Minibinder variants against a Gossypium disease resistance protein

The target was disease resistance protein At3g14460 from Gossypium.

Target sequence: MLKKLAIWNCLVLECIAQDFYETNNLVSIHISNTQNIKSLPRGLDKLSHLQEIKVYGCPSLVSFEERGLPTANLRVFWIQGCKNFRALPKYINNFTLLRLLKVWKCSADISFPEEGFPTNLTSLAISNAPKIYTSLVEWGFNRLTSLQQLTITGEGSSHVVSFPEEAIGMMLPPSLTEVVIYNFGNLEFMCSKGLQHLTSLQQLTICNCPKLASLPEKDMLLSLEKLDISYCRSLKEGCSRGVKRKPQPLKAILAKNSGELQLICFSLFDLVKRMGF

Starting binder: GEEEKRKERKEIVKAAKEILKKVKKIDETMKTYEKNLKEIIEKLEKNLDDDDALDELLDLLDAMYKYLKFDGEGGEGAKEKKEVIEIIEKNFL

Backbone model:
Amino acid sequence: MLKKLAIWNCLVLECIAQDFYETNNLVSIHISNTQNIKSLPRGLDKLSHLQEIKVYGCPSLVSFEERGLPTANLRVFWIQGCKNFRALPKYINNFTLLRLLKVWKCSADISFPEEGFPTNLTSLAISNAPKIYTSLVEWGFNRLTSLQQLTITGEGSSHVVSFPEEAIGMMLPPSLTEVVIYNFGNLEFMCSKGLQHLTSLQQLTICNCPKLASLPEKDMLLSLEKLDISYCRSLKEGCSRGVKRKPQPLKAILAKNSGELQLICFSLFDLVKRMGF
Amino acid sequence: GEEEKRKERKEIVKAAKEILKKVKKIDETMKTYEKNLKEIIEKLEKNLDDDDALDELLDLLDAMYKYLKFDGEGGEGAKEKKEVIEIIEKNFL
Repeated sequence: MLKKLAIWNCLVLECIAQDFYETNNLVSIHISNTQNIKSLPRGLDKLSHLQEIKVYGCPSLVSFEERGLPTANLRVFWIQGCKNFRALPKYINNFTLLRLLKVWKCSADISFPEEGFPTNLTSLAISNAPKIYTSLVEWGFNRLTSLQQLTITGEGSSHVVSFPEEAIGMMLPPSLTEVVIYNFGNLEFMCSKGLQHLTSLQQLTICNCPKLASLPEKDMLLSLEKLDISYCRSLKEGCSRGVKRKPQPLKAILAKNSGELQLICFSLFDLVKRMGF
Repeated sequence: GEEEKRKERKEIVKAAKEILKKVKKIDETMKTYEKNLKEIIEKLEKNLDDDDALDELLDLLDAMYKYLKFDGEGGEGAKEKKEVIEIIEKNFL
């Protein structure tokens, strides 16, 4: 009874479509560094128990086929390092059980899904996706009413000089407990008005934002359980939270060495919280 | 003392140089980390007693470590990414 499929450097993935009816008990699929995959295998929509799909480093993957992915039980969808991947599933908003979505270091041209994101997400991570970022601002981040963790990198978003971008009406969902931003090359200030309504916010992480010149306002900072700022070269207040703590190596190893922990390893926020010291 | 302090700084610079070699091979998102790491290493090679450069190095490595741990294990440059994480954990954390 096969519950997990891991595929590494496989040239023949398309050839296993007829075998999927024998693998109907699959819970997790992990495909990594498979050079010739142009689409996921056919028949994935028939895997009624599938909860997790994780795809890493598949350079020939451009999009998913029309029938796409199973909508019934998918909880984790992680696509990373697929340099030519430009299209999320057409109706990803129908993935009502989806909790973790990571769209990380794919094509910079990757577009916002036609009907938006599923609104029951608890964790969203996007990187190298300026079109998705812009469209999320227009569509409304606050429509993600269950969102607790948001992680965004700033590659390709050179226009972002404040976060949240209050001038264009950006509103983060008040359910957020953690916000993490990386690599915003032109970010100059954190907008206190955009952060004030986040009454559940416990942690703010800002890394490698070289033009950030000031911290969020003091009252907002005092309400946080954790503020983690690293390598923000222009900060005039000299925030020297530079006490470096050795991350718990056990956190990374335990997350990898358990059969169910591979599913937990795909929850990026657990790792980020443990590194946040 | 002064001798122990300089020996420790030489070891830190050596580890940072090893990290720099591997960072070049990870991916495009690491370009600003690579550029800044190289500049800081050059400052410390010219003046090992440059306390501001040492503080900047440690701050950059912390930011890099957090980003790479969040980035996860797979994808482009996965081997080099793992190696950088291990070097930082061994020598700086």

All structures and binding outcomes below were predicted by computation, and none was measured.

Variant 1. The predicted affinity of F70N/D71N came out behind that of the starting design, which served as the baseline. Binder F70 had rested against target W104, A125, T151 and Y182. Asparagine kept W104 and hydrogen-bonded to Y182, but no longer reached A125 or T151. Binder N71 lost the aspartate's salt bridge to target K105. Removing a large nonpolar ring plausibly hurt, although neither mutation was isolated.

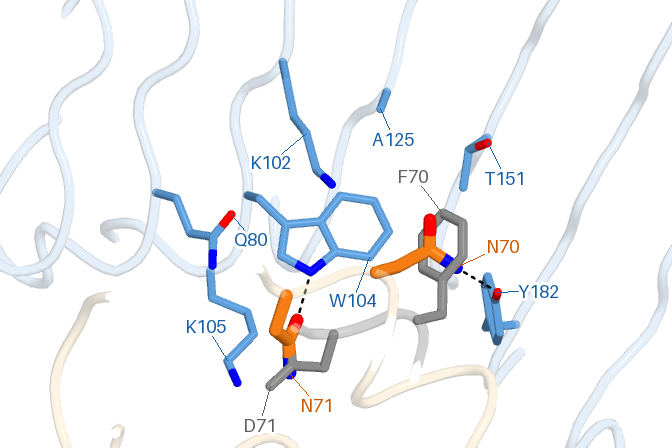
F70N/D71N, with old side chains in gray, new ones in orange and target residues, including W104, K105 and Y182, in blue. Here and below, any dashes link polar atoms that lie close in one sampled model; a bond that most other predictions lack is treated as absent in the text.

Variant 2. Carrying Y67M/D71Y/E76W, the binder formed a far weaker predicted interaction than the baseline. M67 lay against target W104 and Y182 but lacked the tyrosine's hydrogen bond to target K105. Y71 replaced the salt bridge to K105 with a hydrogen bond, and W76 gave up the salt bridge to target K83. Losing the ring at 67 while putting bulky groups in place of acids may have spoiled the fit.

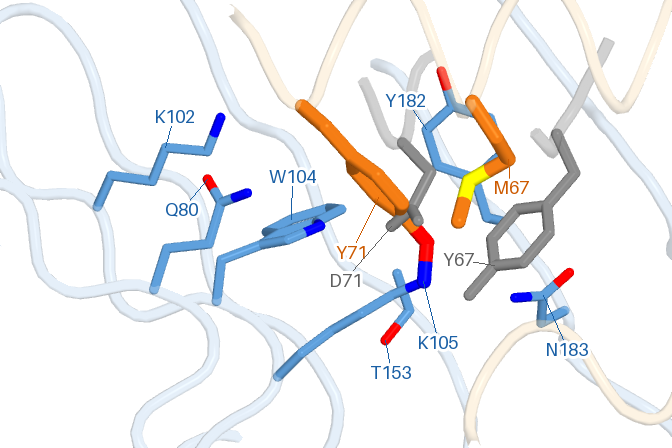
Y67M and D71Y beside target W104, K105, Y182 and N183.

Variant 3. Introducing D71W/L93K gave a decline in predicted binding. The tryptophan spread over target Q80, W104 and K105, at the price of the aspartate's hydrogen bond to W104 and salt bridge to K105. At the binder's C-terminus, K93 lost the leucine's contact with target R245, as might be expected of like charges.

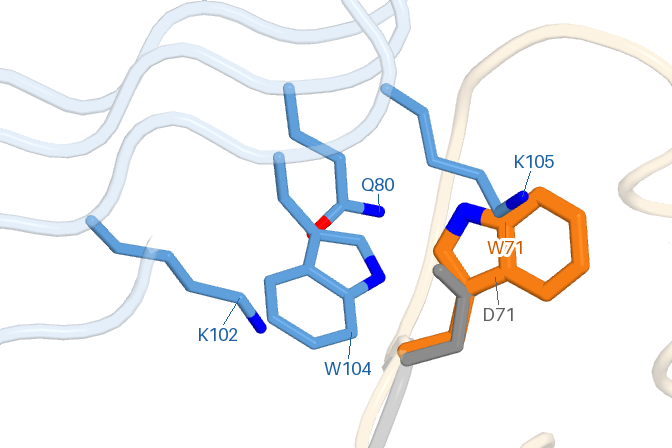
D71W among target Q80, K102, W104 and K105.

Variant 4. Set against the baseline, Y65V/L93A came out behind in computed affinity. Binder position 65, in helix 3, had no lasting target contact as either tyrosine or valine. A93 lost the leucine's contact with target R245, and the pose moved. That loss may have mattered, as may valine's poor fit to a helix.

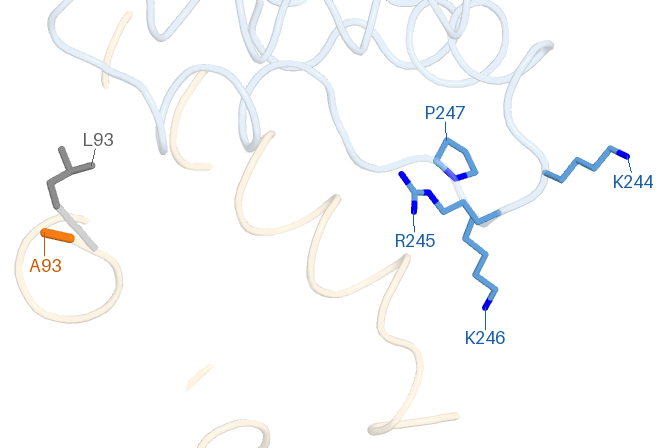
L93A near target K244, R245, K246 and P247.

Variant 5. With Y33H/L58W/G74K, the modelled interaction was weaker than the baseline's. Binder Y33, in helix 2, had hydrogen-bonded to target N183 and leaned on N208, whereas histidine only grazed N208. W58 reached target P247, Q248 and P249, and K74 met target Y56, but binder D27 and T29 lost contacts with target K105. The losses in and beside helix 2 appeared to outweigh the added surface.

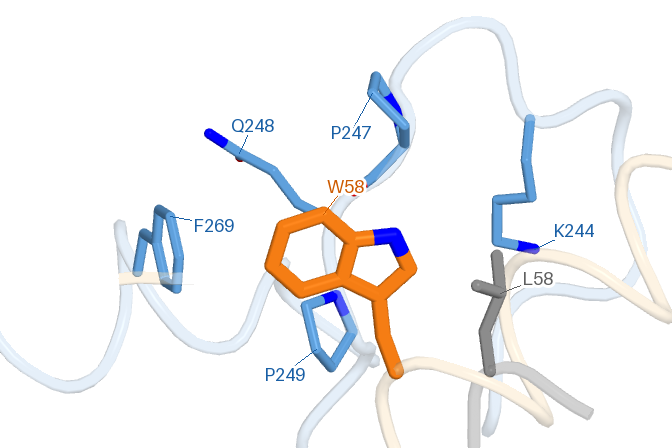
L58W beside target K244, P247, Q248 and P249.

Variant 6. Introducing D71W/E89F lowered predicted binding. W71 again covered target Q80, W104 and K105 without the aspartate's polar side-chain bonds, while binder position 89, in helix 4, stayed out of the interface. Since both variants containing D71W had declined, the tryptophan was the likelier cause, perhaps because of its size.

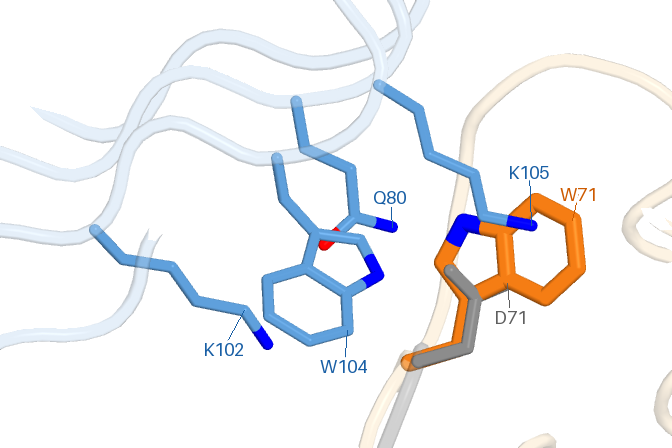
D71W with target Q80, K102, W104 and K105, the old binder superimposed on the new pose.

Variant 7. The predicted affinity of T32S/G74Y came out ahead, and this variant became the baseline. Binder S32 kept the threonine's hydrogen bond to target N208. In the loop after helix 3, G74 had only brushed target Y56 and Q80, whereas tyrosine settled against Y56. This aromatic contact seemed the likelier source of the gain, though the mutations came together and the pose also shifted.

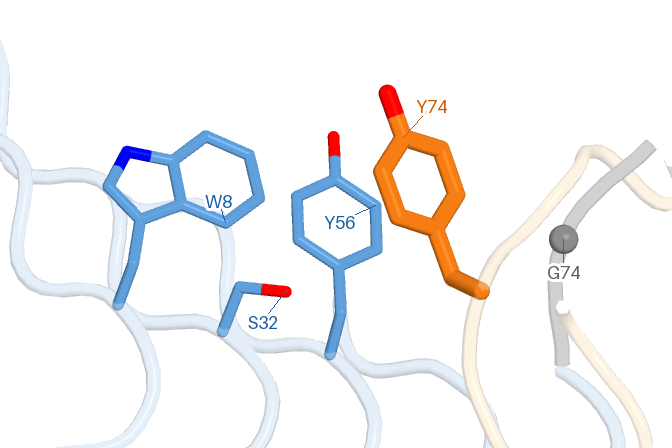
G74Y with target W8, S32 and Y56.

Variant 8. Carrying Y67F/D71V, the binder formed a stronger predicted interaction than the baseline, and both mutations were kept. Without its hydroxyl, residue 67 lost the hydrogen bond to target K105 but nestled among target W104, E155, Y182 and N183. V71 rested on W104 and gave up the salt bridge to K105, which now paired with binder E28. Binder F70 also gained target T153. The acid at 71 was therefore dispensable in this setting, possibly because a compact nonpolar group let helix 3 sit better around W104.

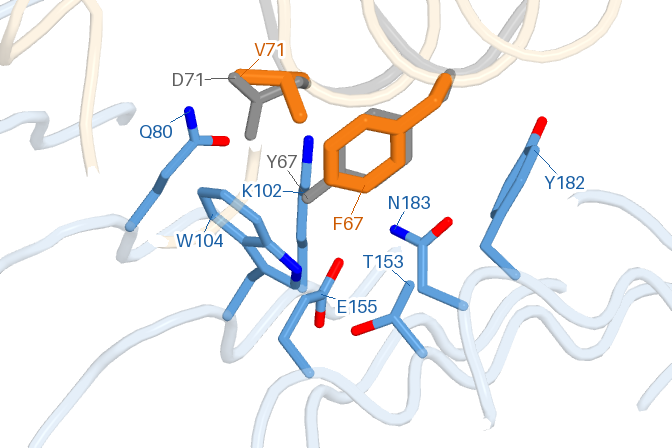
Y67F/D71V among target Q80, W104, E155, Y182 and N183.

Variant 9. Introducing T29S/L58Y produced essentially no shift in predicted binding, so the baseline stood. Binder S29 kept the threonine's contacts with target W104 and E155 but not K105. Y58 reached target P247, where leucine had made no lasting contact. The two effects were either small or offset each other.

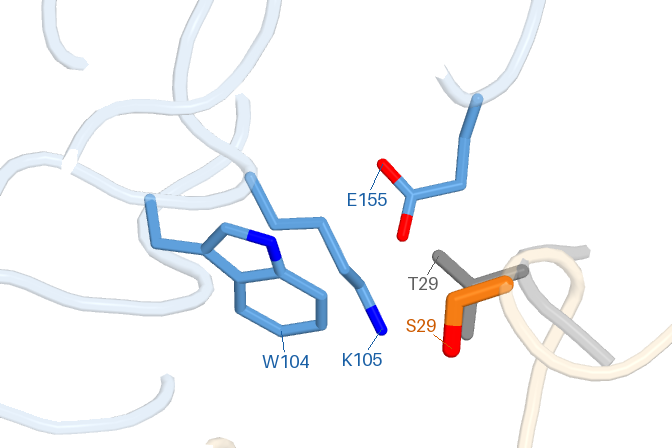
T29S beside target W104, K105 and E155.

Variant 10. The computed affinity of Y33Q/G75T/E89I came out far behind the baseline's. No reliable complex emerged, so only the old contacts could be read. Binder Y33 had engaged target N183 and N208, the G75 backbone had hydrogen-bonded to target S32 and N33, and E89 had lain outside the interface. Losing the ring at 33 or glycine's flexibility at 75 could have been responsible.

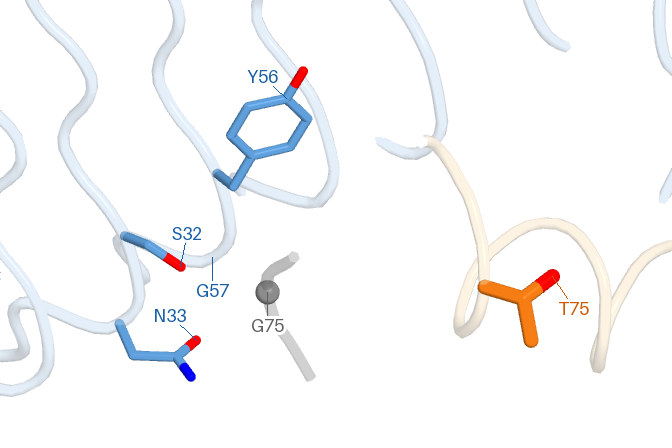
G75T laid onto the earlier design's pose, near target S32, N33, Y56 and G57.

Variant 11. With T29S/E39K/E73P, the modelled interaction was stronger, making this the new baseline. Binder S29 kept target W104 but left K105 and E155. K39 lost the glutamate's faint contact with target R233, and P73 just skimmed target W8. A salt bridge from binder E76 to target K105 also disappeared. The contacts did not explain the gain, although proline may have stiffened the loop bearing Y74.

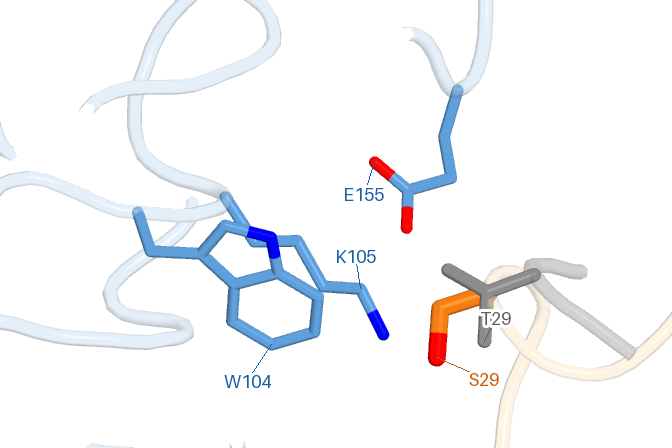
T29S with target W104, K105 and E155.

Variant 12. Introducing D59F/A63D brought a steep decline in predicted binding, with no dependable placement on the target. Binder D59 had hydrogen-bonded to the backbone of target Y231 and formed a salt bridge with R233, and a phenylalanine side chain can do neither. Binder A63 had sat against target S230, where a larger, charged residue may have had no room.

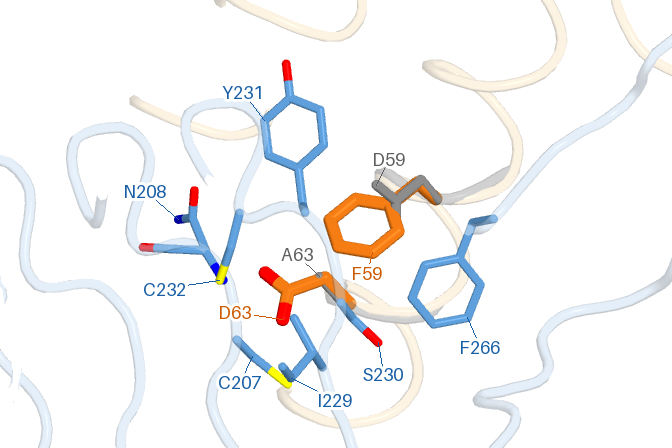
D59F/A63D laid onto the earlier design's pose, near target N208, S230 and Y231.

Variant 13. The predicted affinity of E8Q/S29D fell behind the baseline's. Binder position 8, in helix 1, stayed clear of the target. D29 left target W104 for K105 and E155, forming a salt bridge with the lysine. Meanwhile binder K66, F67 and F70 lost contacts with target Y182, N183 and T153, respectively. The new charge pair may have drawn helix 3 out of position.

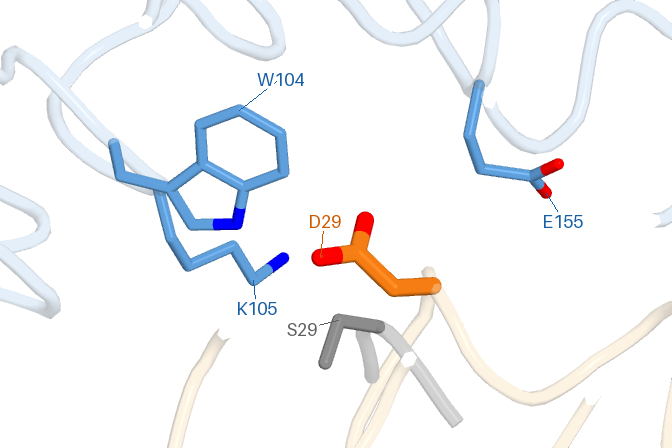
S29D beside target W104, K105 and E155.

Variant 14. Carrying S29L/F67T/G75N, the binder had a far weaker computed interaction than the baseline and could not be placed with confidence. Binder S29 had touched target W104, F67 had spanned target W104, Y182 and N183, and the G75 backbone had bonded to target S32. Threonine was probably too small to replace the ring, though the added bulk at 29 and 75 could also have contributed.

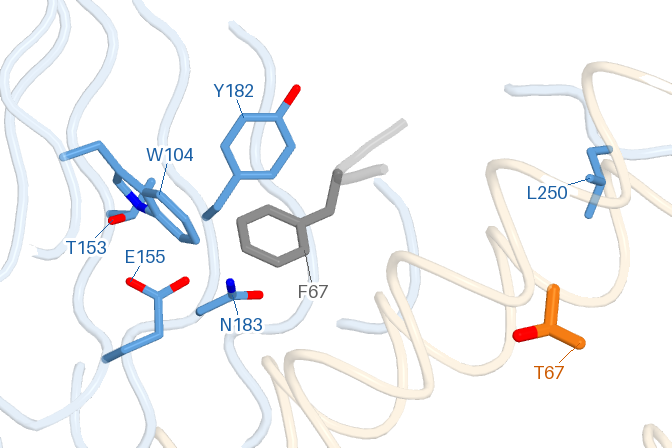
F67T laid onto the earlier design's pose, among target W104, T153, Y182 and N183.

Variant 15. Introducing A63S/F67Q caused a large drop in predicted binding. S63 stayed against target S230, as alanine had. Q67 kept target Y182 and hydrogen-bonded to N183 but lost W104. Binder Y33 lost its own bond to N183, and binder D27 its salt bridge to target K105. A flexible amide seemed a poor substitute for a ring between aromatic target residues, although a cost from S63 could not be excluded.

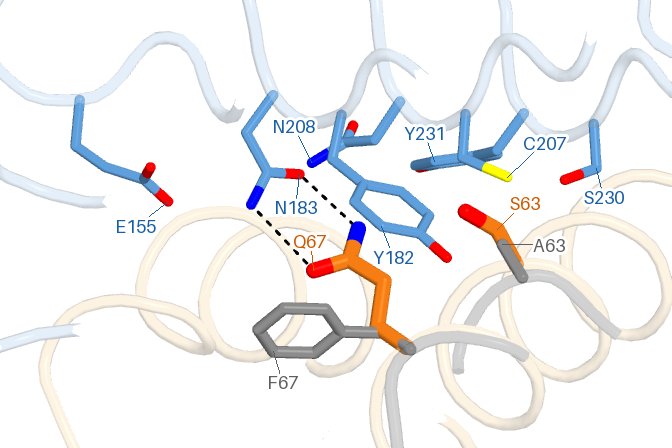
A63S/F67Q with target Y182, N183, N208 and S230.

Variant 16. The modelled affinity of E56D/F70L came out far behind the baseline's, and the bound arrangement was uncertain. Binder E56 had hydrogen-bonded to target Y231 and lain along R233. F70 had covered target K102, W104, A125, T151, T153 and Y182. Each mutation preserved charge or hydrophobicity while shrinking the side chain, suggesting that reach and shape mattered at one or both sites.

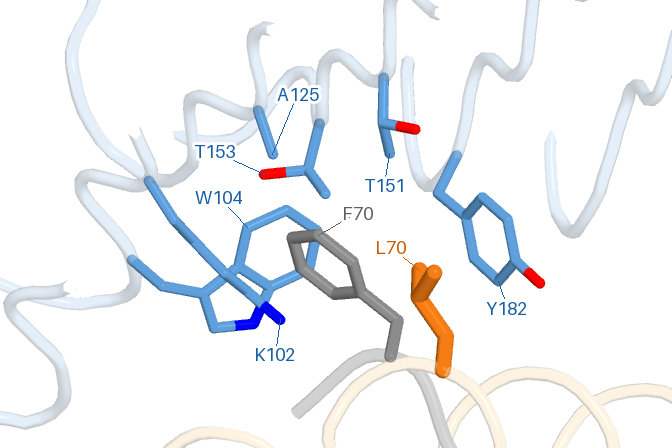
F70L among target K102, W104, A125, T151, T153 and Y182.

Variant 17. With F67I/Y74H, the predicted interaction was far weaker than the baseline's. I67 retained target W104 and Y182 but lost N183, and binder K66 lost its backbone hydrogen bond to Y182. H74 kept target Y56 but missed W8 and H30, which tyrosine had reached in the baseline. Either smaller side chain may have covered too little of its patch.

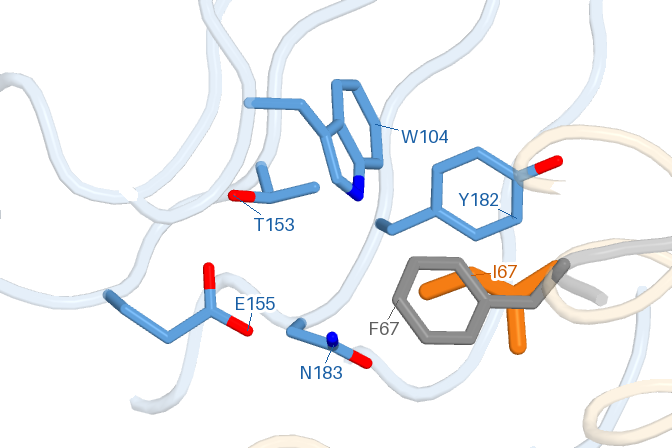
F67I beside target W104, Y182 and N183.

The best design overall was variant 11, which carried T29S/T32S/E39K/Y67F/D71V/E73P/G74Y. It was predicted to bind far better than the starting design, with a confidently modelled interface.

Final binder: GEEEKRKERKEIVKAAKEILKKVKKIDESMKSYEKNLKKIIEKLEKNLDDDDALDELLDLLDAMYKFLKFVGPYGEGAKEKKEVIEIIEKNFL

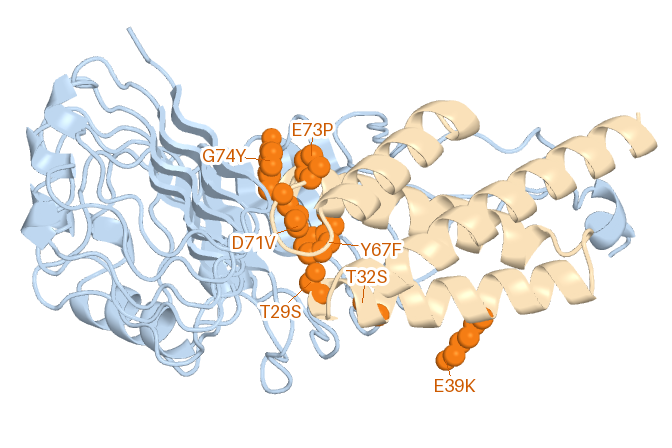
The final complex, with the target in pale blue, the binder in pale orange and side chains changed from the start as orange spheres.

The predictions favored a nonpolar center on binder helix 3, with phenylalanines at 67 and 70 against target W104 and Y182 and a compact valine at 71. In the following loop they favored tyrosine at 74, over target W8, H30 and Y56, and glycine at 75. On helix 2, the best design had a small, neutral residue at 29 and kept Y33 bonded to target N183.

Polar contacts surrounded this center. Binder D27 paired with target K105, binder K66 paired with target D228, and the binder's acids at 55, 56 and 59 faced target Y231 and R233, while the small binder A63 fitted against target S230.

The predictions disfavored variants with nonaromatic residues at 67 or 70, large rings at 71, replacements for Y33 or G75, or larger polar residues at 63. Added contacts at 58 brought no net gain. Because every variant combined mutations, these preferences at single positions remained inferences.